Shaping an antibody Fv against an Hfq-related RNA-binding protein

The binder covers a surface of mixed chemistry on an Hfq-related RNA-binding protein from an unclassified Chamaesiphon. A charged helix end lies beside strands bearing aromatic and aliphatic side chains, with the N-terminal loop nearby.

Target sequence: MSELDVNLPSTRQTQGSIKDKIEVSIKLLTGDVFVGRIVWQDPQCLFFTDTNDRKTLISRRAIAYIQYQ

Starting Fv: VH: EVKLVESGGGLVKPGGSLKLSCAASGFTFSDYWMSWVRQSPEKRLEWVAEVNGKGNKKYYPDTVTGRFTISRDNAKNILYLEMSSLRSEDTAMYYCTREDTDPTGQDFIEYWGQGTLVTVSA VL: DILLTQSPASLSASVGETVTITCRASENVYFFLAWYQQKQGKSPQLLVYNSNKLAEGVPSRFSGSGSDTQFSLKINTLQPEDFGTYYCQHGIRDPPTFGGGTKLEIK

Predicted starting complex, target first:
Amino acid sequence: MSELDVNLPSTRQTQGSIKDKIEVSIKLLTGDVFVGRIVWQDPQCLFFTDTNDRKTLISRRAIAYIQYQ
Amino acid sequence: EVKLVESGGGLVKPGGSLKLSCAASGFTFSDYWMSWVRQSPEKRLEWVAEVNGKGNKKYYPDTVTGRFTISRDNAKNILYLEMSSLRSEDTAMYYCTREDTDPTGQDFIEYWGQGTLVTVSA
Amino acid sequence: DILLTQSPASLSASVGETVTITCRASENVYFFLAWYQQKQGKSPQLLVYNSNKLAEGVPSRFSGSGSDTQFSLKINTLQPEDFGTYYCQHGIRDPPTFGGGTKLEIK
């Protein structure tokens, strides 16, 4: 599957958080924590920027959970 | 049918004030970010304000910060732009716009009003 | 701010020709570029979003392409109703900025 499934609640929630510029906390399976916002998404990744404007492309497979503020 | 109708434009002297209105219909107004985009006499387009659906998040470029205020009345389905300390470079056609975001997160403008002309001249 | 540079600034072409308009971004905007058409005396209308996705009702003779910093809008088999001014716009972050426009005149 190479396209986002727009009927998934998770896709819609992430889309809404991007539009509304919601701060999130992303915990990776490595234990790393990222605080900032999701700038865009595709089927494989989330593009993320932190409060210092540091940009990170995060693989969805590496995510343990996302906390929405 | 989505419809956006601007009003309130006119001729004003430098340093003056003006309030634009945009009547919206054909969609659930409070679900969408709304914005104002202006087009100069030289035909250049510039985004000048946006506001979220609830009306509590507002953003402006540096060119108008402190002088322009966007607001919305979700009960009446009206978007506003209050402009103060107007300058000659604010002369433009002002468009009311409805923003949309695709699933990947791209913002774009799906609907534009007809525009209302603001002329700032001595 | 991200600067969008369109070229050419103006272009004349005959009905039936194929034309290409370009937009270059000063920073990486990935696929987050939109194209708008503005006909004389009217407001802009969306043609393309996400670099290459046609808005509803847009004829298939229009196509967008490109990514990152280099983008193109192609119009195959020009029709009389295609003349006007075309603008690109990025939508990756605030402020969203527009290109300077390309005026397309039909010979």

Numbering runs sequentially along each chain. On the target, K19, D20 and K21 form the charged patch, and V39, W40 and F47 the hydrophobic one. Every structure and binding outcome here comes from computation rather than experiment. Each trial is compared with the current lead, the best design so far.

1. Predicted binding worsens or improves relative to the starting Fv at this stage, and with light-chain D94→M it worsens. The aspartate forms a salt bridge with target K21, which methionine only grazes. Losing that charge pairing probably explains the decline.

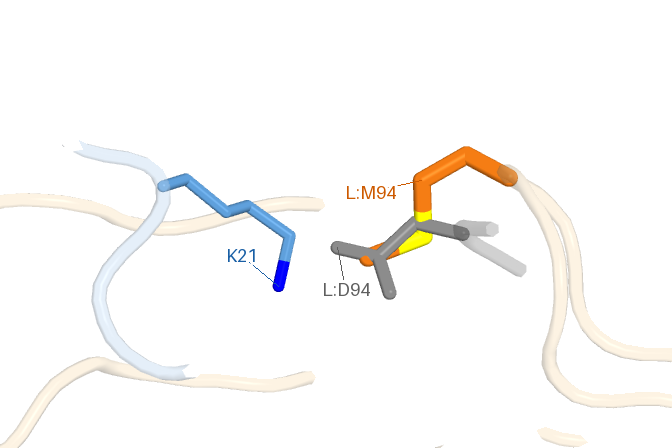
Light-chain D94→M beside target K21, with the old side chain gray, the new one orange and target residues blue. Throughout, dashed lines are the polar contacts of just the one model drawn; some don't hold up in repeat predictions, and the text doesn't count them.

2. Heavy-chain T104→Q brings a predicted gain in complex formation. Both residues make a backbone-to-backbone hydrogen bond with target Q41, and here glutamine also rests against target L4. Its longer side chain may fit the N-terminal loop better. This variant becomes the current lead.

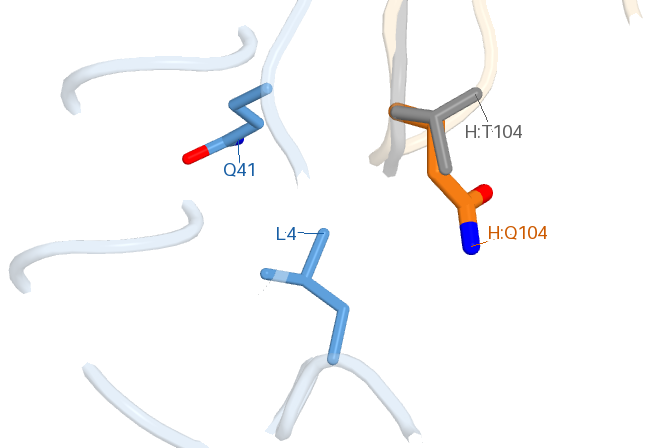
Heavy-chain T104→Q with target L4 and Q41.

3. Heavy-chain D31→Y, Y59→W and Q104→D, placed in the current lead, shift predicted binding sharply for the worse. The original residues respectively hydrogen-bond through the backbone to target K19, lie against K21, and engage L4 and Q41. The variant cannot be placed reliably on the target, so no single replacement can be blamed.

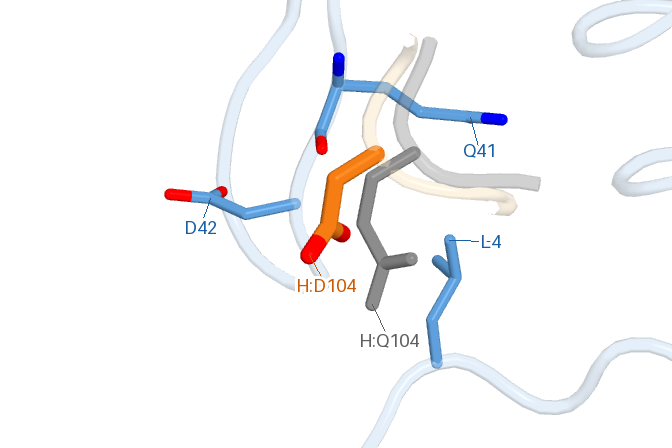
Heavy-chain Q104→D with target L4, Q41 and D42.

4. With heavy-chain Q104→T and light-chain F32→L and R93→N, the binder is expected to associate about as readily as the current lead. Leucine keeps the contact with target W40, asparagine brushes R37 and V39, and light-chain Y30 gains contact with target F47. Threonine retains the bond to target Q41 and now reaches L4 too, so that contact does not require glutamine. The lead is unchanged.

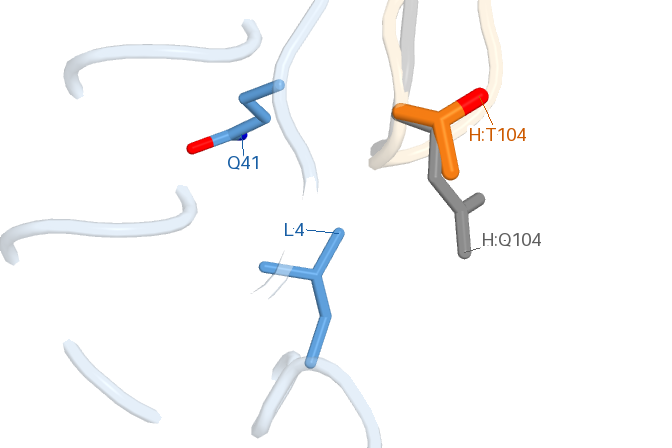
Heavy-chain Q104→T with target L4 and Q41.

5. The binder carrying heavy-chain T101→P and light-chain R93→N shows a loss of predicted affinity. Threonine lies against target K19 and hydrogen-bonds through its backbone to Q15. Proline, which restricts the backbone and lacks an amide hydrogen, only skims target Q15, while asparagine skims V39. The lost threonine contacts may outweigh new salt bridges to target K19, though neither replacement is isolated.

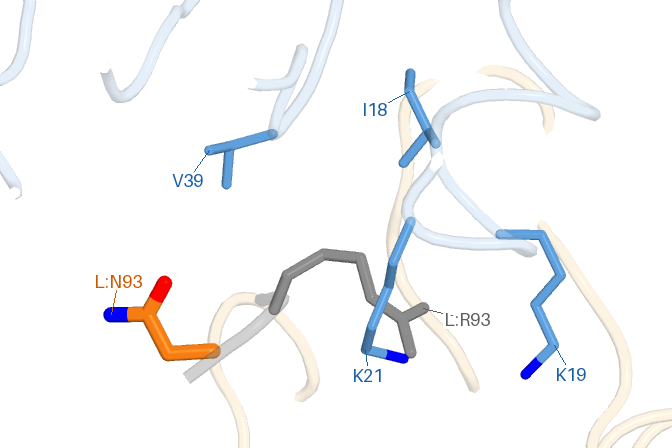
Light-chain R93→N with target I18, K19, K21 and V39.

6. Heavy-chain G53→S is predicted to make a looser binder. Neither residue contacts the target steadily, yet heavy-chain D31, W33 and K57 lose hydrogen bonds to target K19 and D20, while heavy-chain E99 and D107 gain salt bridges to target K19. The effect seems indirect: glycine may permit a loop shape that serine disturbs.

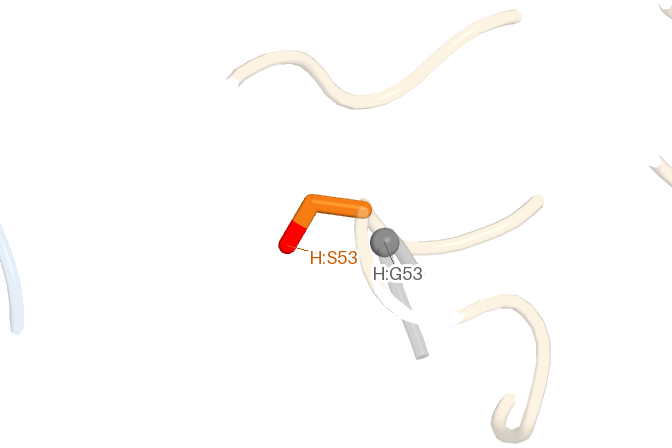
Heavy-chain G53→S, with no target residue near enough to draw.

7. With heavy-chain D102→S and light-chain R93→Q, predicted binding improves. Serine, like the aspartate, only grazes target Q15, while glutamine settles against target V39 where arginine had no lasting contact. A neutral side chain may suit this hydrophobic spot near two lysines, but the credit belongs to the pair. Both are carried forward.

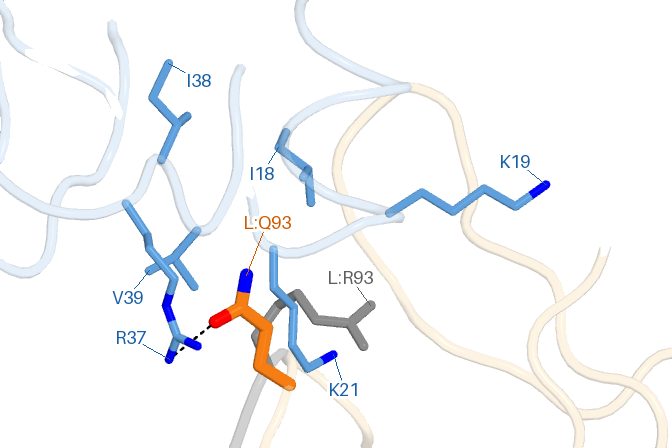
Light-chain R93→Q with target I18, K19, K21, R37, I38 and V39.

8. Light-chain I92→L makes essentially no difference to modelled complex formation. Isoleucine contacts target V39 and W40, whereas leucine keeps only W40. Light-chain Q93 gains hydrogen bonds to the backbone of target I18 and I38, perhaps compensating. The replacement is not kept.

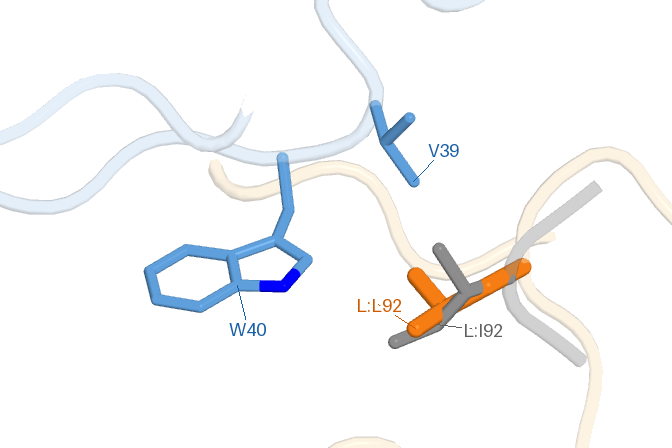
Light-chain I92→L with target V39 and W40.

9. Heavy-chain T101→F causes a large unfavorable shift in predicted binding. Phenylalanine presses against target Q15 and K19, but the backbone hydrogen bond to Q15 disappears. The bulky ring may displace the loop. Proline lost the same bond, suggesting that backbone placement matters more here than added packing.

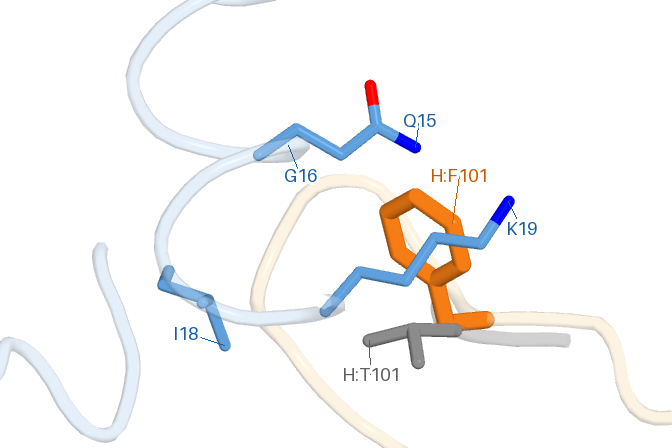
Heavy-chain T101→F with target Q15, G16, I18 and K19.

10. The variant with heavy-chain E110→Q and light-chain D94→E is expected to associate less readily. Heavy-chain position 110 has no stable target contact either way. The new glutamate forms a salt bridge with target K21, which aspartate lacks in this lead, but light-chain Q93 leaves target V39. Gaining a salt bridge does not guarantee a better interface.

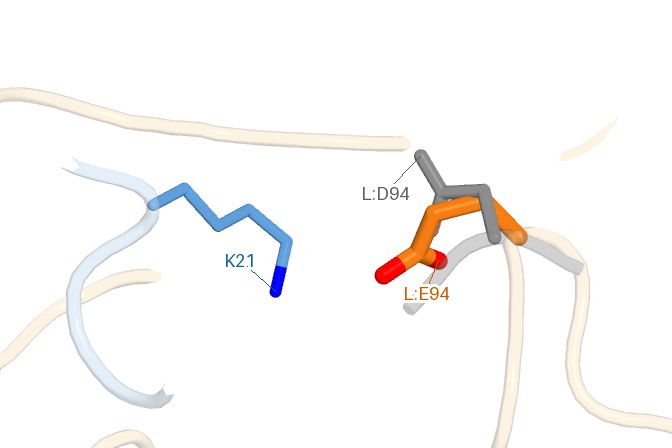
Light-chain D94→E with target K21.

11. The binder carrying heavy-chain D31→E shows no appreciable change in computed affinity. Both acids make only glancing contact with target K19, so the extra methylene seems to add little. The current lead keeps aspartate.

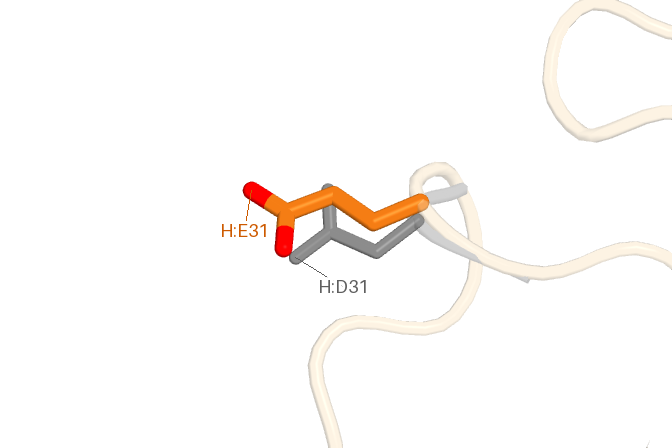
Heavy-chain D31→E, with no target residue close enough to show.

12. Heavy-chain D100→E and P103→V with light-chain F32→Y are predicted to loosen binding. Glutamate loses a faint contact with target K19. Valine preserves proline's contacts with target V6, Q15 and Q41 and adds L4, while tyrosine stays on W40. Elsewhere, light-chain D94 gains a salt bridge to target K21 and light-chain Q93 loses target V39. These mixed changes do not clearly explain the decline.

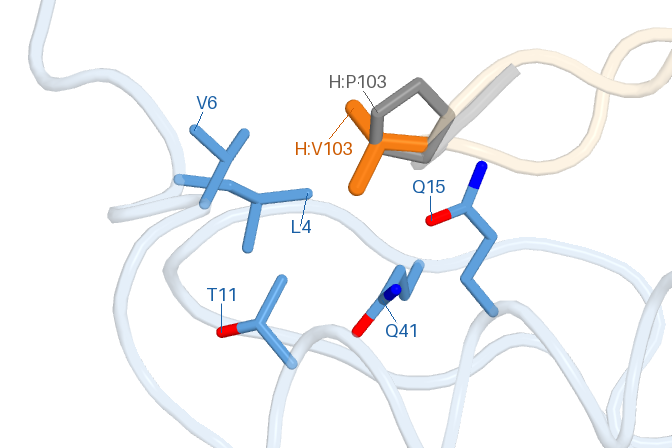
Heavy-chain P103→V with target L4, V6, T11, Q15 and Q41.

13. With heavy-chain W33→K, T101→Q and P103→N, predicted binding worsens greatly. Tryptophan spans target K19, D20 and K21, hydrogen-bonding to the first two, while threonine and proline engage target V6, Q15, K19 and Q41. The variant has no dependable bound arrangement. Putting lysine beside two target lysines may hurt, but its effect cannot be separated from the others.

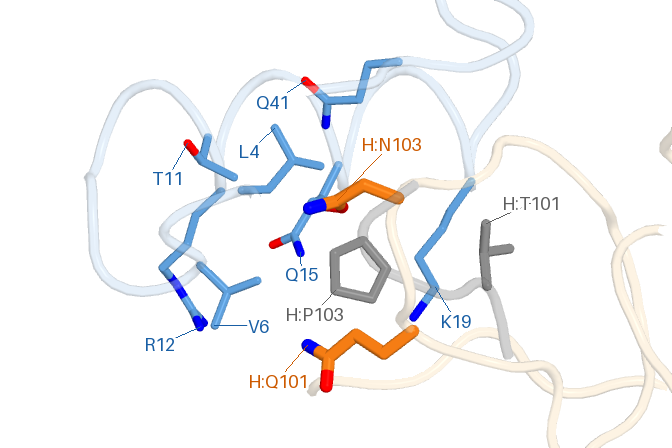
Heavy-chain P103→N and T101→Q with target residues including V6, Q15, K19 and Q41.

14. Light-chain F32→M, G91→S and I92→L yield a predicted gain in complex formation. Methionine takes over phenylalanine's contact with target W40, serine like glycine makes no steady contact, and leucine eases away from V39 and W40. Light-chain Y30 and F31 gain packing against target F47 and W40 respectively, although light-chain Q93 loses target V39. The loops may settle better around the aromatic patch. All three replacements enter the current lead.

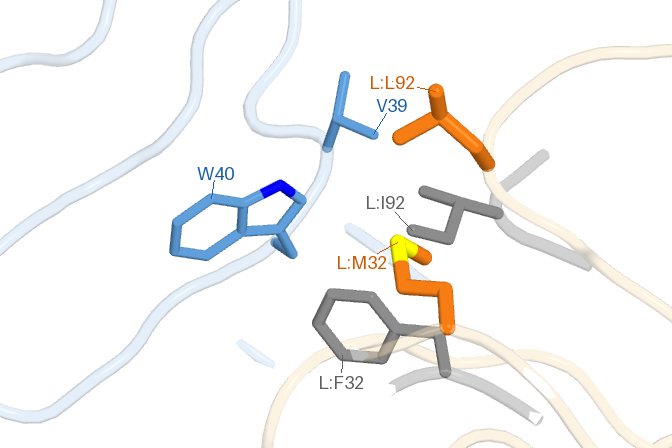
Light-chain F32→M and I92→L with target V39 and W40.

15. Heavy-chain G105→F and light-chain K53→Y shift predicted binding strongly for the worse. Glycine lightly touches target I18 and V39, and lysine forms a salt bridge with target E3. No trustworthy placement emerges for the variant, so crowding by the phenyl ring and loss of the charge pair remain only possible causes.

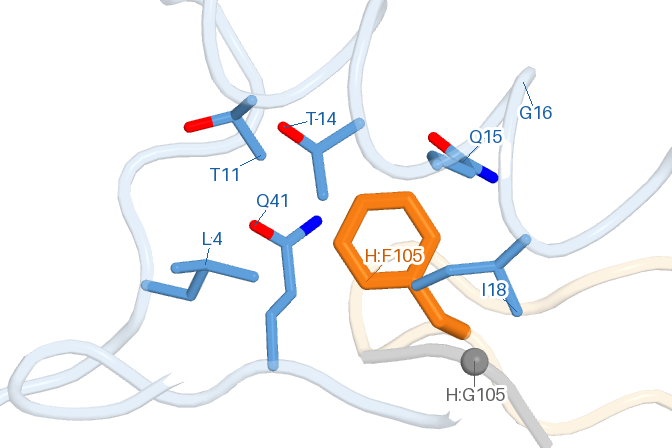
Heavy-chain G105→F, laid onto the earlier design's pose, with target residues including Q15, I18 and Q41.

16. With heavy-chain K57→Y and light-chain F31→V, the binder is expected to associate less readily. Tyrosine trades lysine's hydrogen bond to the target D20 backbone for packing against target K21, which heavy-chain Y59 then loses. The smaller valine gives up phenylalanine's contact with target W40. Either change could contribute.

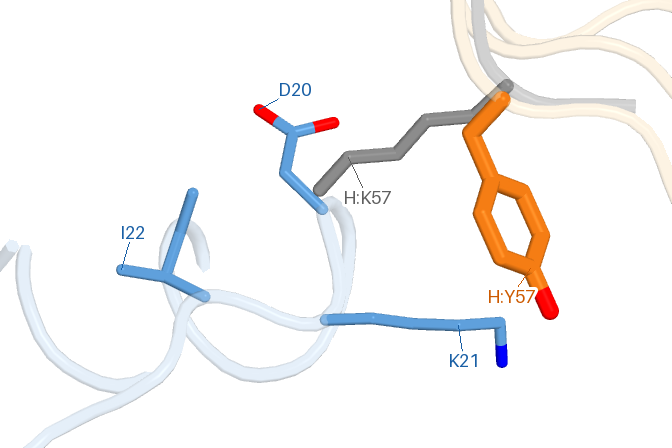
Heavy-chain K57→Y with target D20, K21 and I22.

17. Heavy-chain D31→K and D107→E with light-chain L92→Q are predicted to leave the binder neither appreciably tighter nor looser. Lysine loses the backbone hydrogen bond to target K19. Glutamate and glutamine turn marginal contacts into a salt bridge with target K21 and a hydrogen bond with target W40. Gains and losses may cancel, and the current lead stands.

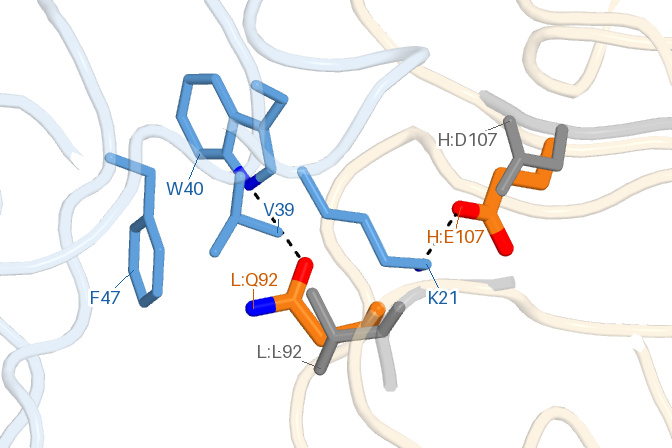
Light-chain L92→Q and heavy-chain D107→E with target K21, V39, W40 and F47.

The best design is the lead from trial 14, with a confidently modelled interface and far better predicted binding than the start. It carries heavy-chain D102→S and T104→Q, and light-chain F32→M, G91→S, I92→L and R93→Q.

Final Fv: VH: EVKLVESGGGLVKPGGSLKLSCAASGFTFSDYWMSWVRQSPEKRLEWVAEVNGKGNKKYYPDTVTGRFTISRDNAKNILYLEMSSLRSEDTAMYYCTREDTSPQGQDFIEYWGQGTLVTVSA VL: DILLTQSPASLSASVGETVTITCRASENVYFMLAWYQQKQGKSPQLLVYNSNKLAEGVPSRFSGSGSDTQFSLKINTLQPEDFGTYYCQHSLQDPPTFGGGTKLEIK

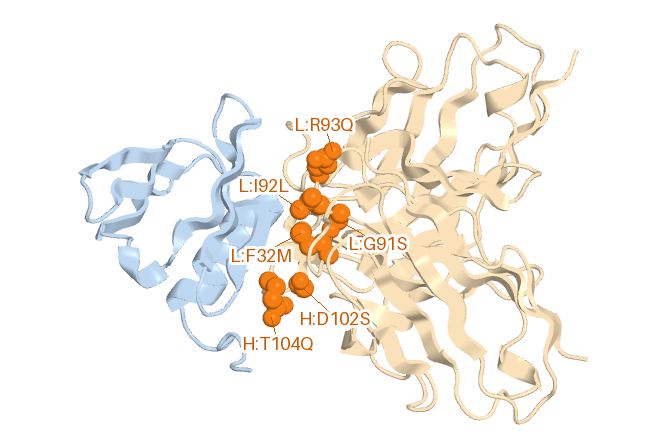
The whole final complex, with the target pale blue, the binder pale orange and side chains that differ from the start as orange spheres.

At the target's charged patch, the predictions favor aromatic packing supported by polar contacts. Heavy-chain W33 covers target K19 through K21, heavy-chain D31 and K57 supply hydrogen bonds, and heavy-chain Y59 and the acidic light-chain D94 meet target K21.

Along target L4, V6, Q15 and Q41, they favor a loop that keeps its backbone hydrogen bonds, with compact heavy-chain T101 and P103 followed by the longer, neutral Q104. Around target W40 and F47, they favor the aromatic light-chain Y30 and F31 beside the flexible, hydrophobic M32. Light-chain K53 provides a positive partner for target E3.

The predictions argue most directly against a bulky ring at heavy-chain 101, serine in place of heavy-chain G53, and methionine in place of light-chain D94. Combined replacements also suggest caution about removing heavy-chain W33, enlarging heavy-chain G105 or shrinking light-chain F31.